Sequence changes in a minibinder against a MaoC-like domain protein

The starting design was a helical minibinder of 66 residues, modelled with its first helix, third helix and C-terminal loop against a MaoC-like domain-containing protein from Alcaligenaceae.

Target sequence: MQPPRQLAAADLAVGQVVAQREIRLDAQAFAQFAALTGDAHPIHYDAGYAQRQGLRAPIAHGLLLVAISALGATPLSAQLHDAMVAMVDVEAVFMRPVYVDETVQCVYRVAQIEHVAKGRSKTTIEVSIHTTDAPPDAARQAHCVVHLTFLLKTHLQG

Starting binder sequence: METEDEYIVRFAREVLAEYGHYDPELAEAVRRLLAAGDRPSAMAQARRLERRALQRISEDFPLAGL

Structure prediction before any mutation:
């Protein structure tokens, strides 16, 4: 097995789409997340409960949406193994629910690269999560937007 | 292909069109910085405007993040 070509922050550019993934979030995914986290709120599995809240179906945990945004779910993560110093911040905003059995697309775009000391760059990846019938890069139409901030080496010493 | 500068200008213009009404003072700052050609500052302020708008939208759907 050949390791992927390694990248550093200097190889990334603001505005660049660096990964995409598509995932169907079914009832089993909801149940697995609930079991892992202990978050058994009925809004995530009880159709009657969800209906009484004005929702057409159970909805994904907000934190499940954050979890599926993980960089490790993308090929880019393997290309950053050498440059990765830390993940330093995660922020999320939730605009619309994701219903059980919906398929979402996650679009990963470089939002900011800030040069810092010690040959490192704080690199923010914006992950827009939307249903498959929404425009891929339209954060204003997204169900959830996650910002992942990493501390990366600016250059690899080779 | 779109350069970083072209992306920044497009992003800021889209944020102004979609979200400018959420913070008119910040929207005006973005417009001035674009006109001045100060793209790094325009990008920074456009991202602040976008974030403020998304948080306001999120308040209208309080169950979405539950």
């Amino acid at each position: 097995m050949q390791p992927p070509r390694q990248l550093a922050a200097a190889d990334l550019a603001v505005g660049q789409v660096v990964a995409q993934r598509e995932i169907r979030l079914d009832a089993q995914a909801f149940a697995q997340f609930a079991a892992l986290t202990g978050d058994a709120h009925p809004i995530h599995y009880d159709a009657g409960y969800a209906q009484r809240q004005g929702l057409r179906a159970p909805i994904a945990h907000g934190l499940l949406l954050v979890a599926i945004s993980a960089l490790g779910a993308t090929p880019l993560s393997a290309q950053l193994h050498d440059a990765m110093v830390a993940m330093v911040d995660v922020e999320a905003v939730f605009m619309r629910p994701v219903y059980v059995d919906e398929t979402v697309q996650c679009v990963y775009r470089v939002a900011q690269i800030e040069h810092v000391a010690k040959g490192r760059s704080k690199t923010t990846i914006e992950v827009s999560i939307h249903t498959t019938d929404a425009p891929p890069d339209a954060a204003r139409q997204a169900h959830c937007v996650v910002h992942l901030t990493f501390l990366l080496k600016t250059h690899l010493q080779g | 292909m779109e350069t970083e500068d072209e992306y920044i200008v497009r992003f800021a213009r889209e944020v102004l069109a979609e979200y400018g009404h959420y913070d008119p003072e910040l929207a005006e700052a973005v417009r001035r910085l674009l006109a001045a050609g100060d793209r790094p500052s325009a990008m920074a302020q456009a991202r602040r405007l976008e974030r403020r708008a998304l948080q306001r939208i999120s308040e209208d759907f309080p169950l979405a993040g539950l």

All structures were predicted, and each change was judged by a computed score for the interface, not by experiment.

In the first helix, Glu4 and Tyr7 lay against the target loop around Val14, and Glu18 and Tyr19 met target Arg140. The third helix crossed the target's strands, with Arg47 at Gln112, Arg51 at Glu91, and Leu54, Gln55 and Ile57 over Val93 and Met95. Binder Ser58 hydrogen-bonded to the backbone of target Phe94. In the binder's tail, Leu63, Ala64 and Leu66 covered a patch including target His41, Ile43, Leu55 and Pro97. Each trial was compared with the best design up to that point, called the reference, which was initially the starting design.

Trial 1 introduced E14N and Q55R, and computed binding went up. Binder Gln55 had rested on target Val93, whereas Arg55 formed a salt bridge with target Glu91. Binder Glu14 had only grazed target Arg140, and Asn14 made no lasting contact. The new charge pair was the likelier source of the gain, although neither change was tested alone. Both entered the reference.

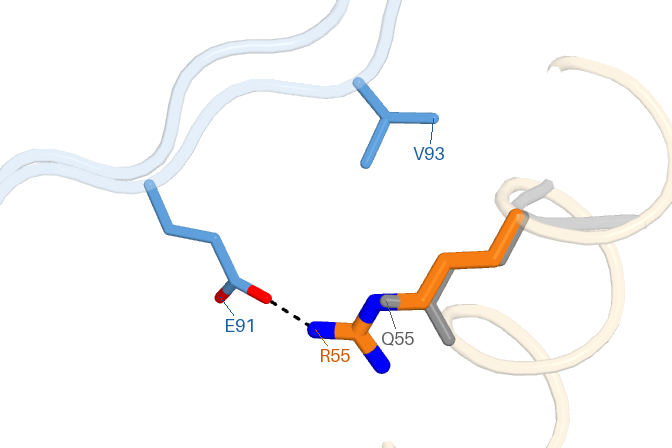
Q55R near target Glu91 and Val93, with the old side chain in gray, the new one in orange and target residues in blue. Each close-up shows one of several predicted models, with close polar atoms joined by dashes; the text follows the consensus of the predictions, so the two can differ.

In trial 2, Y7R with G65Y was far inferior by the score, and the binder could not be placed reliably. Tyr7 had lain against target Val14, Gly15 and Arg109, so an arginine there may have met repulsion. Gly65 had sat lightly against target Gly62 and Phe94, where a tyrosine ring might not fit. The reference was retained.

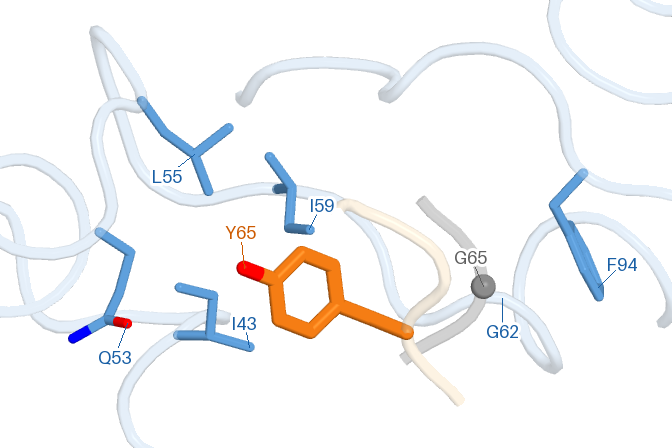
G65Y with target Ile43, Gln53, Leu55, Ile59, Gly62 and Phe94.

Trial 3 paired A17L with L66F and was predicted to be harmless, scoring about level with the reference. Binder position 17 made no persistent contact with either side chain. Phe66 covered target His41 and Ile43 as Leu66 had, suggesting room for either large hydrophobic residue. Binder Arg10 gained a salt bridge to target Asp137 and binder Ala64 reached target Met95, without a net benefit. Neither change was kept.

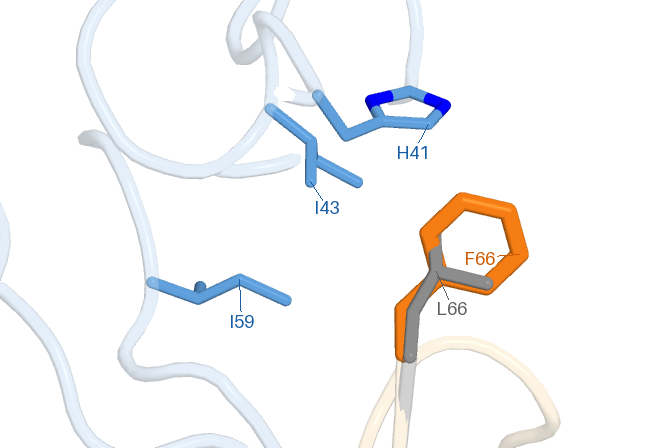
L66F beside target His41, Ile43 and Ile59.

With S58P and L63A in trial 4, computed binding fell sharply and no dependable pose emerged. Proline cannot make the hydrogen bond from Ser58 to the backbone of target Phe94, and it tends to disrupt helices. Alanine is probably too short to replace Leu63 against target Ile43 and Leu55. Either loss could have accounted for the result, and the pair was discarded.

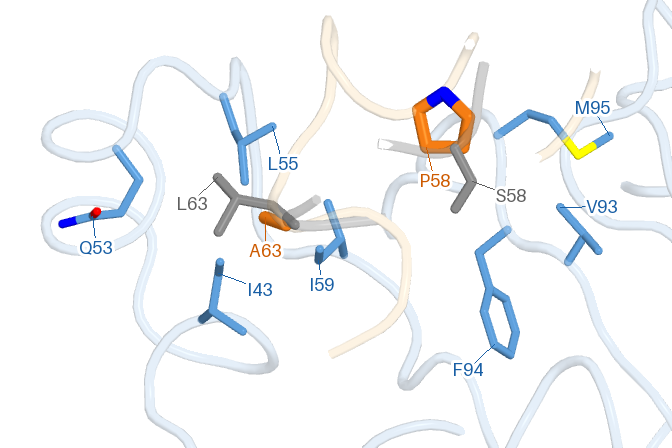
L63A and S58P with target Ile43, Leu55, Val93, Phe94 and Met95.

The trial 5 variant, Y7Q with L54W, was predicted to bind much more weakly. Gln7 only skimmed target Ala13 and Val14, giving up the packing of the tyrosine ring, and binder Glu4 lost its packing on target Val14. Trp54 kept the contacts of Leu54 with target Val93, Met95 and Val145 and extended to Glu126 and His147. Binder Arg47 also gained a hydrogen bond to the backbone of target Ala111. These additions did not rescue the design, perhaps because the first helix had loosened or the bulky ring had shifted the fit. The variant was dropped.

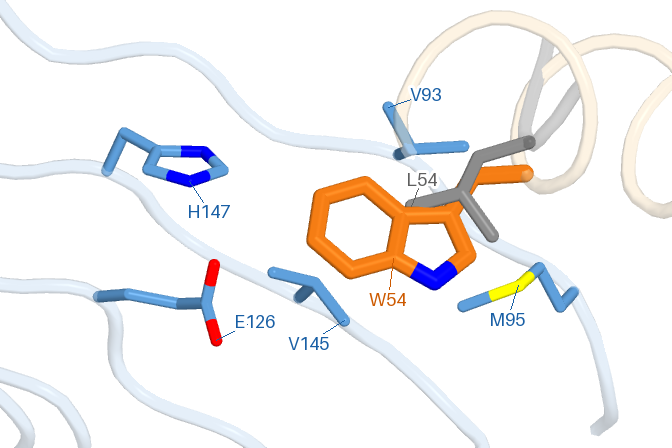
L54W among target Val93, Met95, Glu126, Val145 and His147.

Trial 6 combined I57S and L66I, which were predicted to be very harmful. Ile57 had packed against target Met95, which the small, polar serine hardly reached. Ile66 kept target His41 and made a main-chain hydrogen bond with target Gly62, but lost the contact Leu66 had with target Ile43. Binder Phe61 settled onto Met95, yet the loss of hydrophobic cover at both sites apparently outweighed the gains. The reference stood.

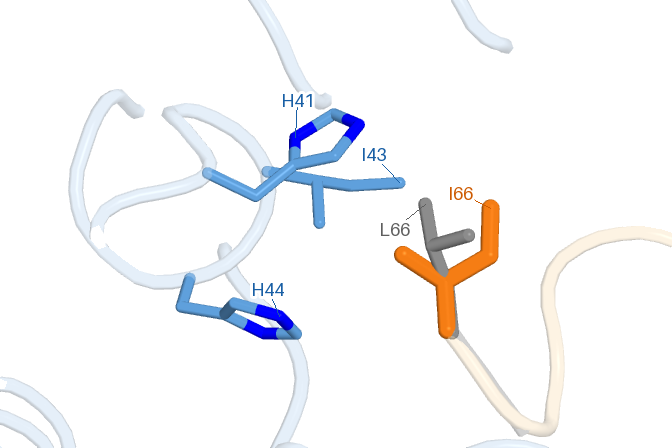
L66I near target His41, Ile43 and His44.

R51K and S58I, in trial 7, were far inferior by the score and left the binding pose uncertain. Arg51 touched target Glu91 only lightly in the reference, and lysine preserved its charge. Suspicion therefore fell more on Ile58, which is bulkier than serine and has no hydroxyl for the backbone of target Phe94. Both were rejected.

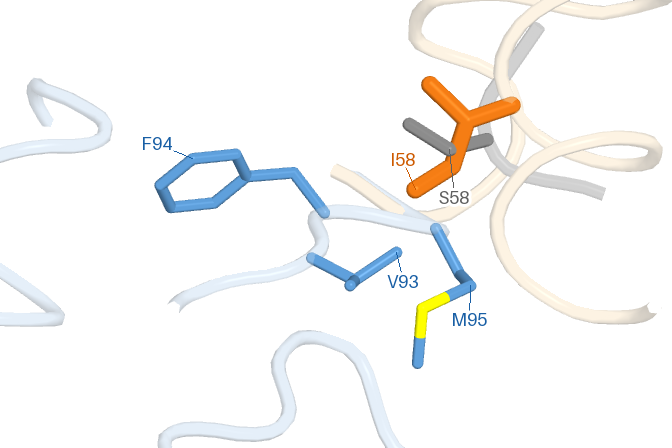
S58I, laid onto the reference pose, with target Val93, Phe94 and Met95.

In trial 8, S58L with A64R sent computed binding far down, with no reliable placement. Leucine also lacked the hydrogen-bonding group of Ser58. Ala64 had nestled against target Phe94, Arg96 and Pro97, where an arginine would add bulk and bring positive charge close to Arg96. The two effects could not be separated, and neither change was adopted.

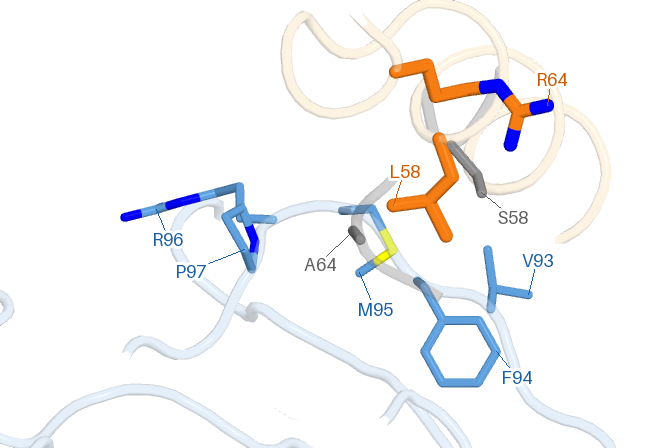
A64R and S58L, laid onto the reference pose, with target Val93 through Pro97.

Trial 9 tested E4K and L63R, and the variant was predicted to bind far more weakly. Lys4 lost the hydrogen bond from Glu4 to the backbone of target Val14 and scarcely met that residue. Arg63 left target Ile43 and Leu55 to hydrogen-bond with target Gln53, while binder Leu66 came away from target His41. A polar contact appeared to be a poor exchange for the tail's hydrophobic packing. The reference was unchanged.

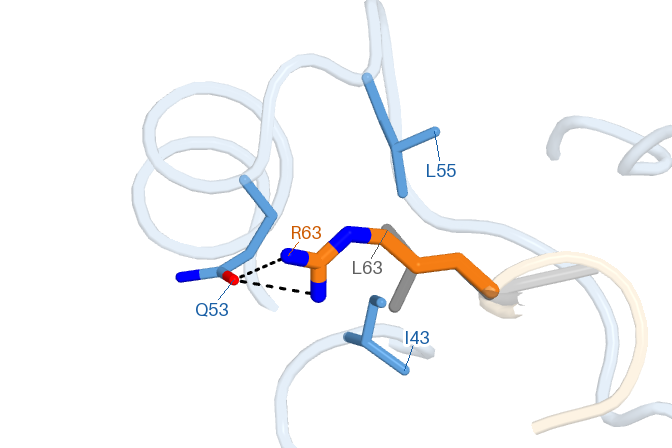
L63R with target Ile43, Gln53 and Leu55.

The combination of R55E and S58N in trial 10 was predicted to be strongly harmful, and its pose was unresolved. Glu55 replaced the salt-bridge partner of target Glu91 with a like charge. Asparagine can donate a hydrogen bond, but its greater size may not suit the place of Ser58 beside target Phe94. The pair was set aside.

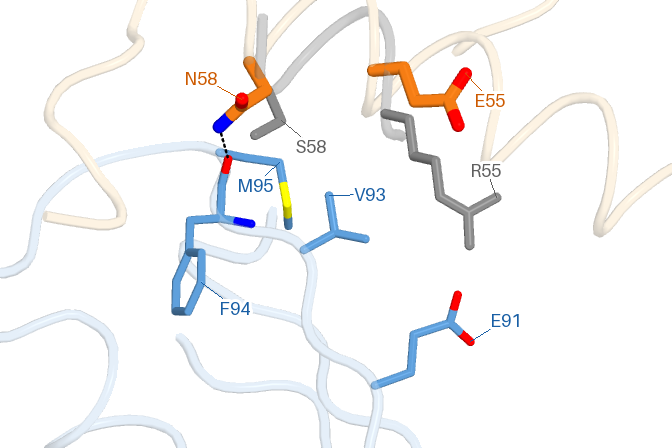
S58N and R55E with target Glu91, Val93, Phe94 and Met95.

Trial 11 brought together Y7R and E50D, and computed binding dropped steeply, without a trustworthy pose. Aspartate kept the negative charge that Glu50 had held near target Glu126, on a shorter side chain. Y7R had now appeared in two poor variants with different partners, which pointed toward the loss of the ring beside target Val14, Gly15 and Arg109. Neither change was carried forward.

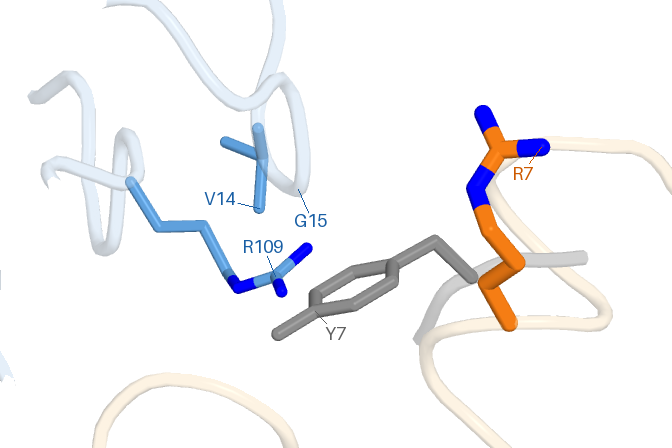
Y7R beside target Val14, Gly15 and Arg109.

In trial 12, E4Y with G65Y was much inferior by the score and could not be positioned with confidence. Tyr4 replaced the glutamate that had bonded to the backbone of target Val14. The recurrence of G65Y in a poor variant suggested that the tail needed the small size or flexibility of glycine near target Gly62 and Phe94. The reference remained in place.

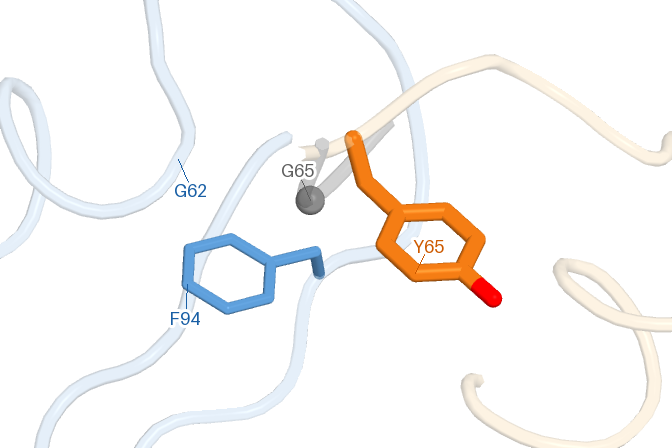
G65Y beside target Gly62 and Phe94.

A17E and G65L, in trial 13, were predicted to weaken binding greatly. Binder residue 17 again had no stable target contact. Leu65 packed against target His41, but binder Leu66 lost that residue and binder Ala64 lost target Pro97. Although binder Phe61 gained packing on target Met95, the side chain added at position 65 seemed to have displaced its neighbours in the tail. The variant was not kept.

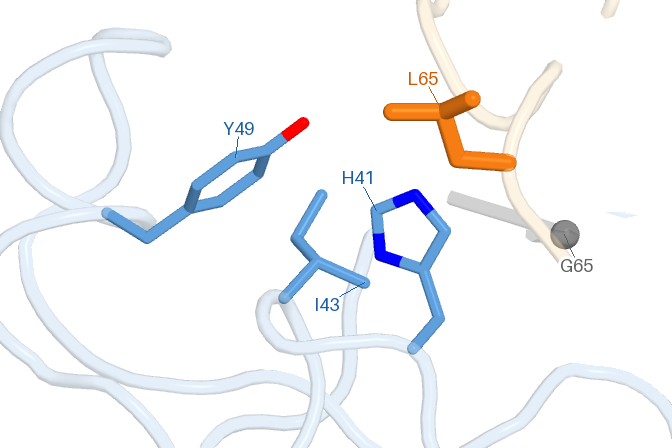
G65L with target His41, Ile43 and Tyr49, the earlier binder being laid onto the new pose.

Trial 14 introduced E4H and M43H, and computed binding went down, though less steeply than in trial 13. His4 still lay against target Val14 but lacked the backbone hydrogen bond. Binder His43, like Met43, only brushed target Val14 and Ala111. The lost bond or the more polar residue beside these nonpolar side chains could have been responsible. Both changes were discarded.

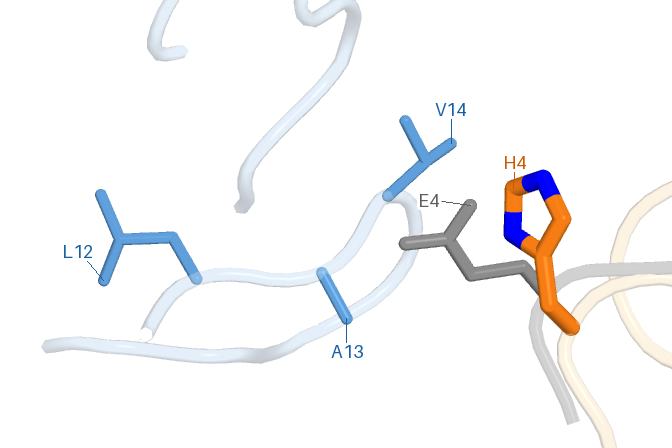
E4H near target Leu12, Ala13 and Val14.

With Y7F and E18K, trial 15 was far inferior by the score and gave no credible pose. Phenylalanine kept the ring of Tyr7 and removed only its hydroxyl. Glu18 had no lasting contact in the reference, but had paired with target Arg140 in the starting design, so lysine may have been repelled. The contacts did not explain so large a loss, and the reference was retained.

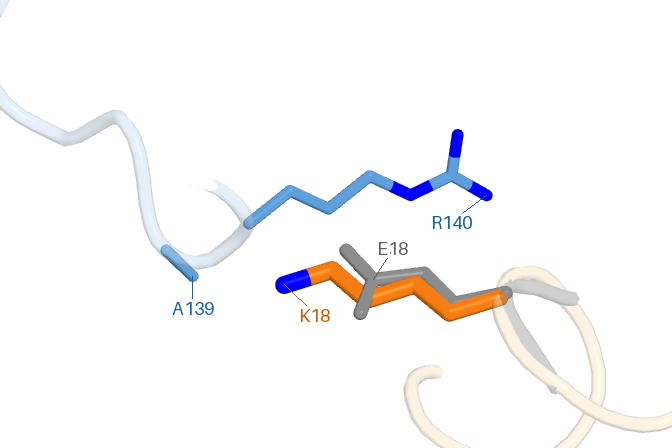
E18K, laid onto the reference pose, with target Ala139 and Arg140.

The trial 16 variant, E4P with M43L, was predicted to bind more tightly. Pro4 gave up the hydrogen bond to target Val14 and only grazed Ala13 and Val14. That bond was thus dispensable here, making it a doubtful explanation for the earlier losses. Binder Leu43 touched target Val14 and Ala111 as lightly as methionine had, so the contacts did not account for the gain. Proline is often accommodated at the start of a helix and leucine favors helical structure, which may have steadied the binder. Both changes joined the reference.

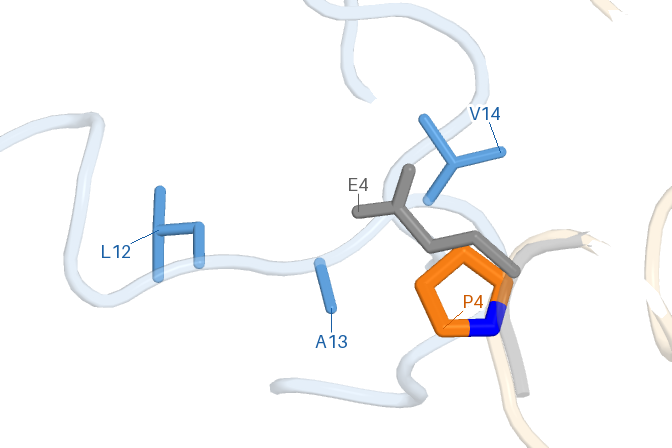
E4P near target Leu12, Ala13 and Val14.

In trial 17, R51M with F61S was superior by the score. Arg51 had formed a salt bridge with target Glu91 in the new reference, whereas Met51 packed on target Val93 and His147. Binder Arg55 remained to pair with Glu91, which probably made the exchange affordable. Phe61 had made only glancing contact with target Met95, and Ser61 hydrogen-bonded to its backbone. Either new interaction could have helped, and both changes were carried forward.

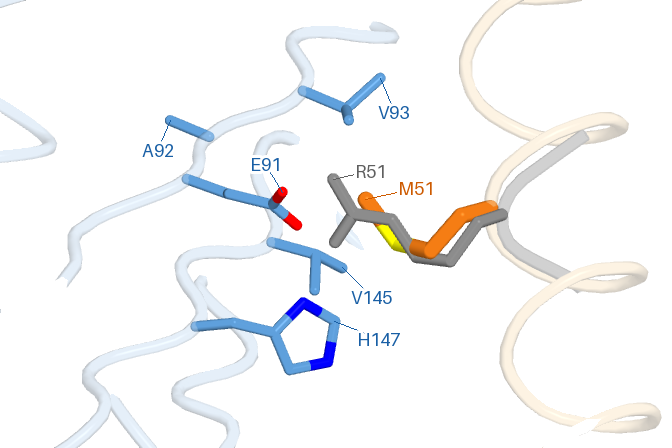
R51M with target Glu91, Ala92, Val93, Val145 and His147.

Trial 18 applied E50Q and M51E, and computed binding declined sharply. Gln50 removed the like-charge pairing with target Glu126 and barely reached it. Glu51, however, gave up the packing on target Val93 and His147 and put negative charge beside target Glu91, while binder Arg55 lost its salt bridge. This repulsion was the likelier cause and may have masked any benefit of E50Q. The pair was rejected.

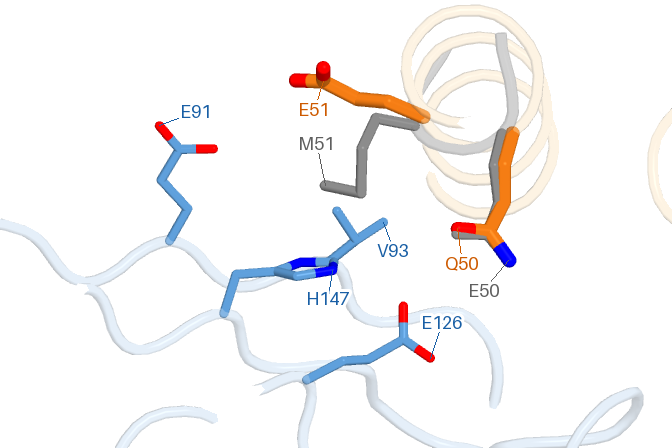
M51E and E50Q with target Glu91, Val93, Glu126 and His147.

The best design overall was that of trial 17, carrying E4P, E14N, M43L, R51M, Q55R and F61S. It was far superior to the starting design by the score, and its interface was predicted with confidence. In this model, binder Leu43 packed against target Val14 and Gln112.

Final binder sequence: METPDEYIVRFARNVLAEYGHYDPELAEAVRRLLAAGDRPSALAQARRLEMRALRRISEDSPLAGL

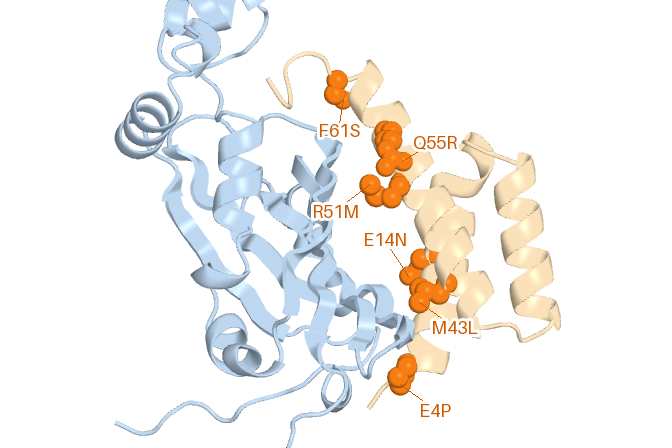
The final complex, with the target in pale blue, the binder in pale orange and side chains that differ from the start as orange spheres.

The predictions favored a binder that covers target Val93, Met95, Val145 and His147 with medium-sized hydrophobic side chains, supplied by Met51, Leu54 and Ile57. Around these they favored arginine at position 55 for target Glu91, and serines at 58 and 61 for the backbone of target Phe94 and Met95, with Arg47 retained at target Gln112. The preferred tail had leucine at 63 and leucine or phenylalanine at 66 over target Ile43, with small residues at 64 and 65. Tyr7 against target Val14, Gly15 and Arg109 held the other end of the interface.

The features to avoid, according to the predictions, were acidic residues near target Glu91, bulk at binder positions 54, 64 and 65, small or polar residues at 57 and 63, and replacement of Tyr7 or Ser58. Because every trial made two changes, these preferences remained inferences, best supported where the same position recurred with different partners.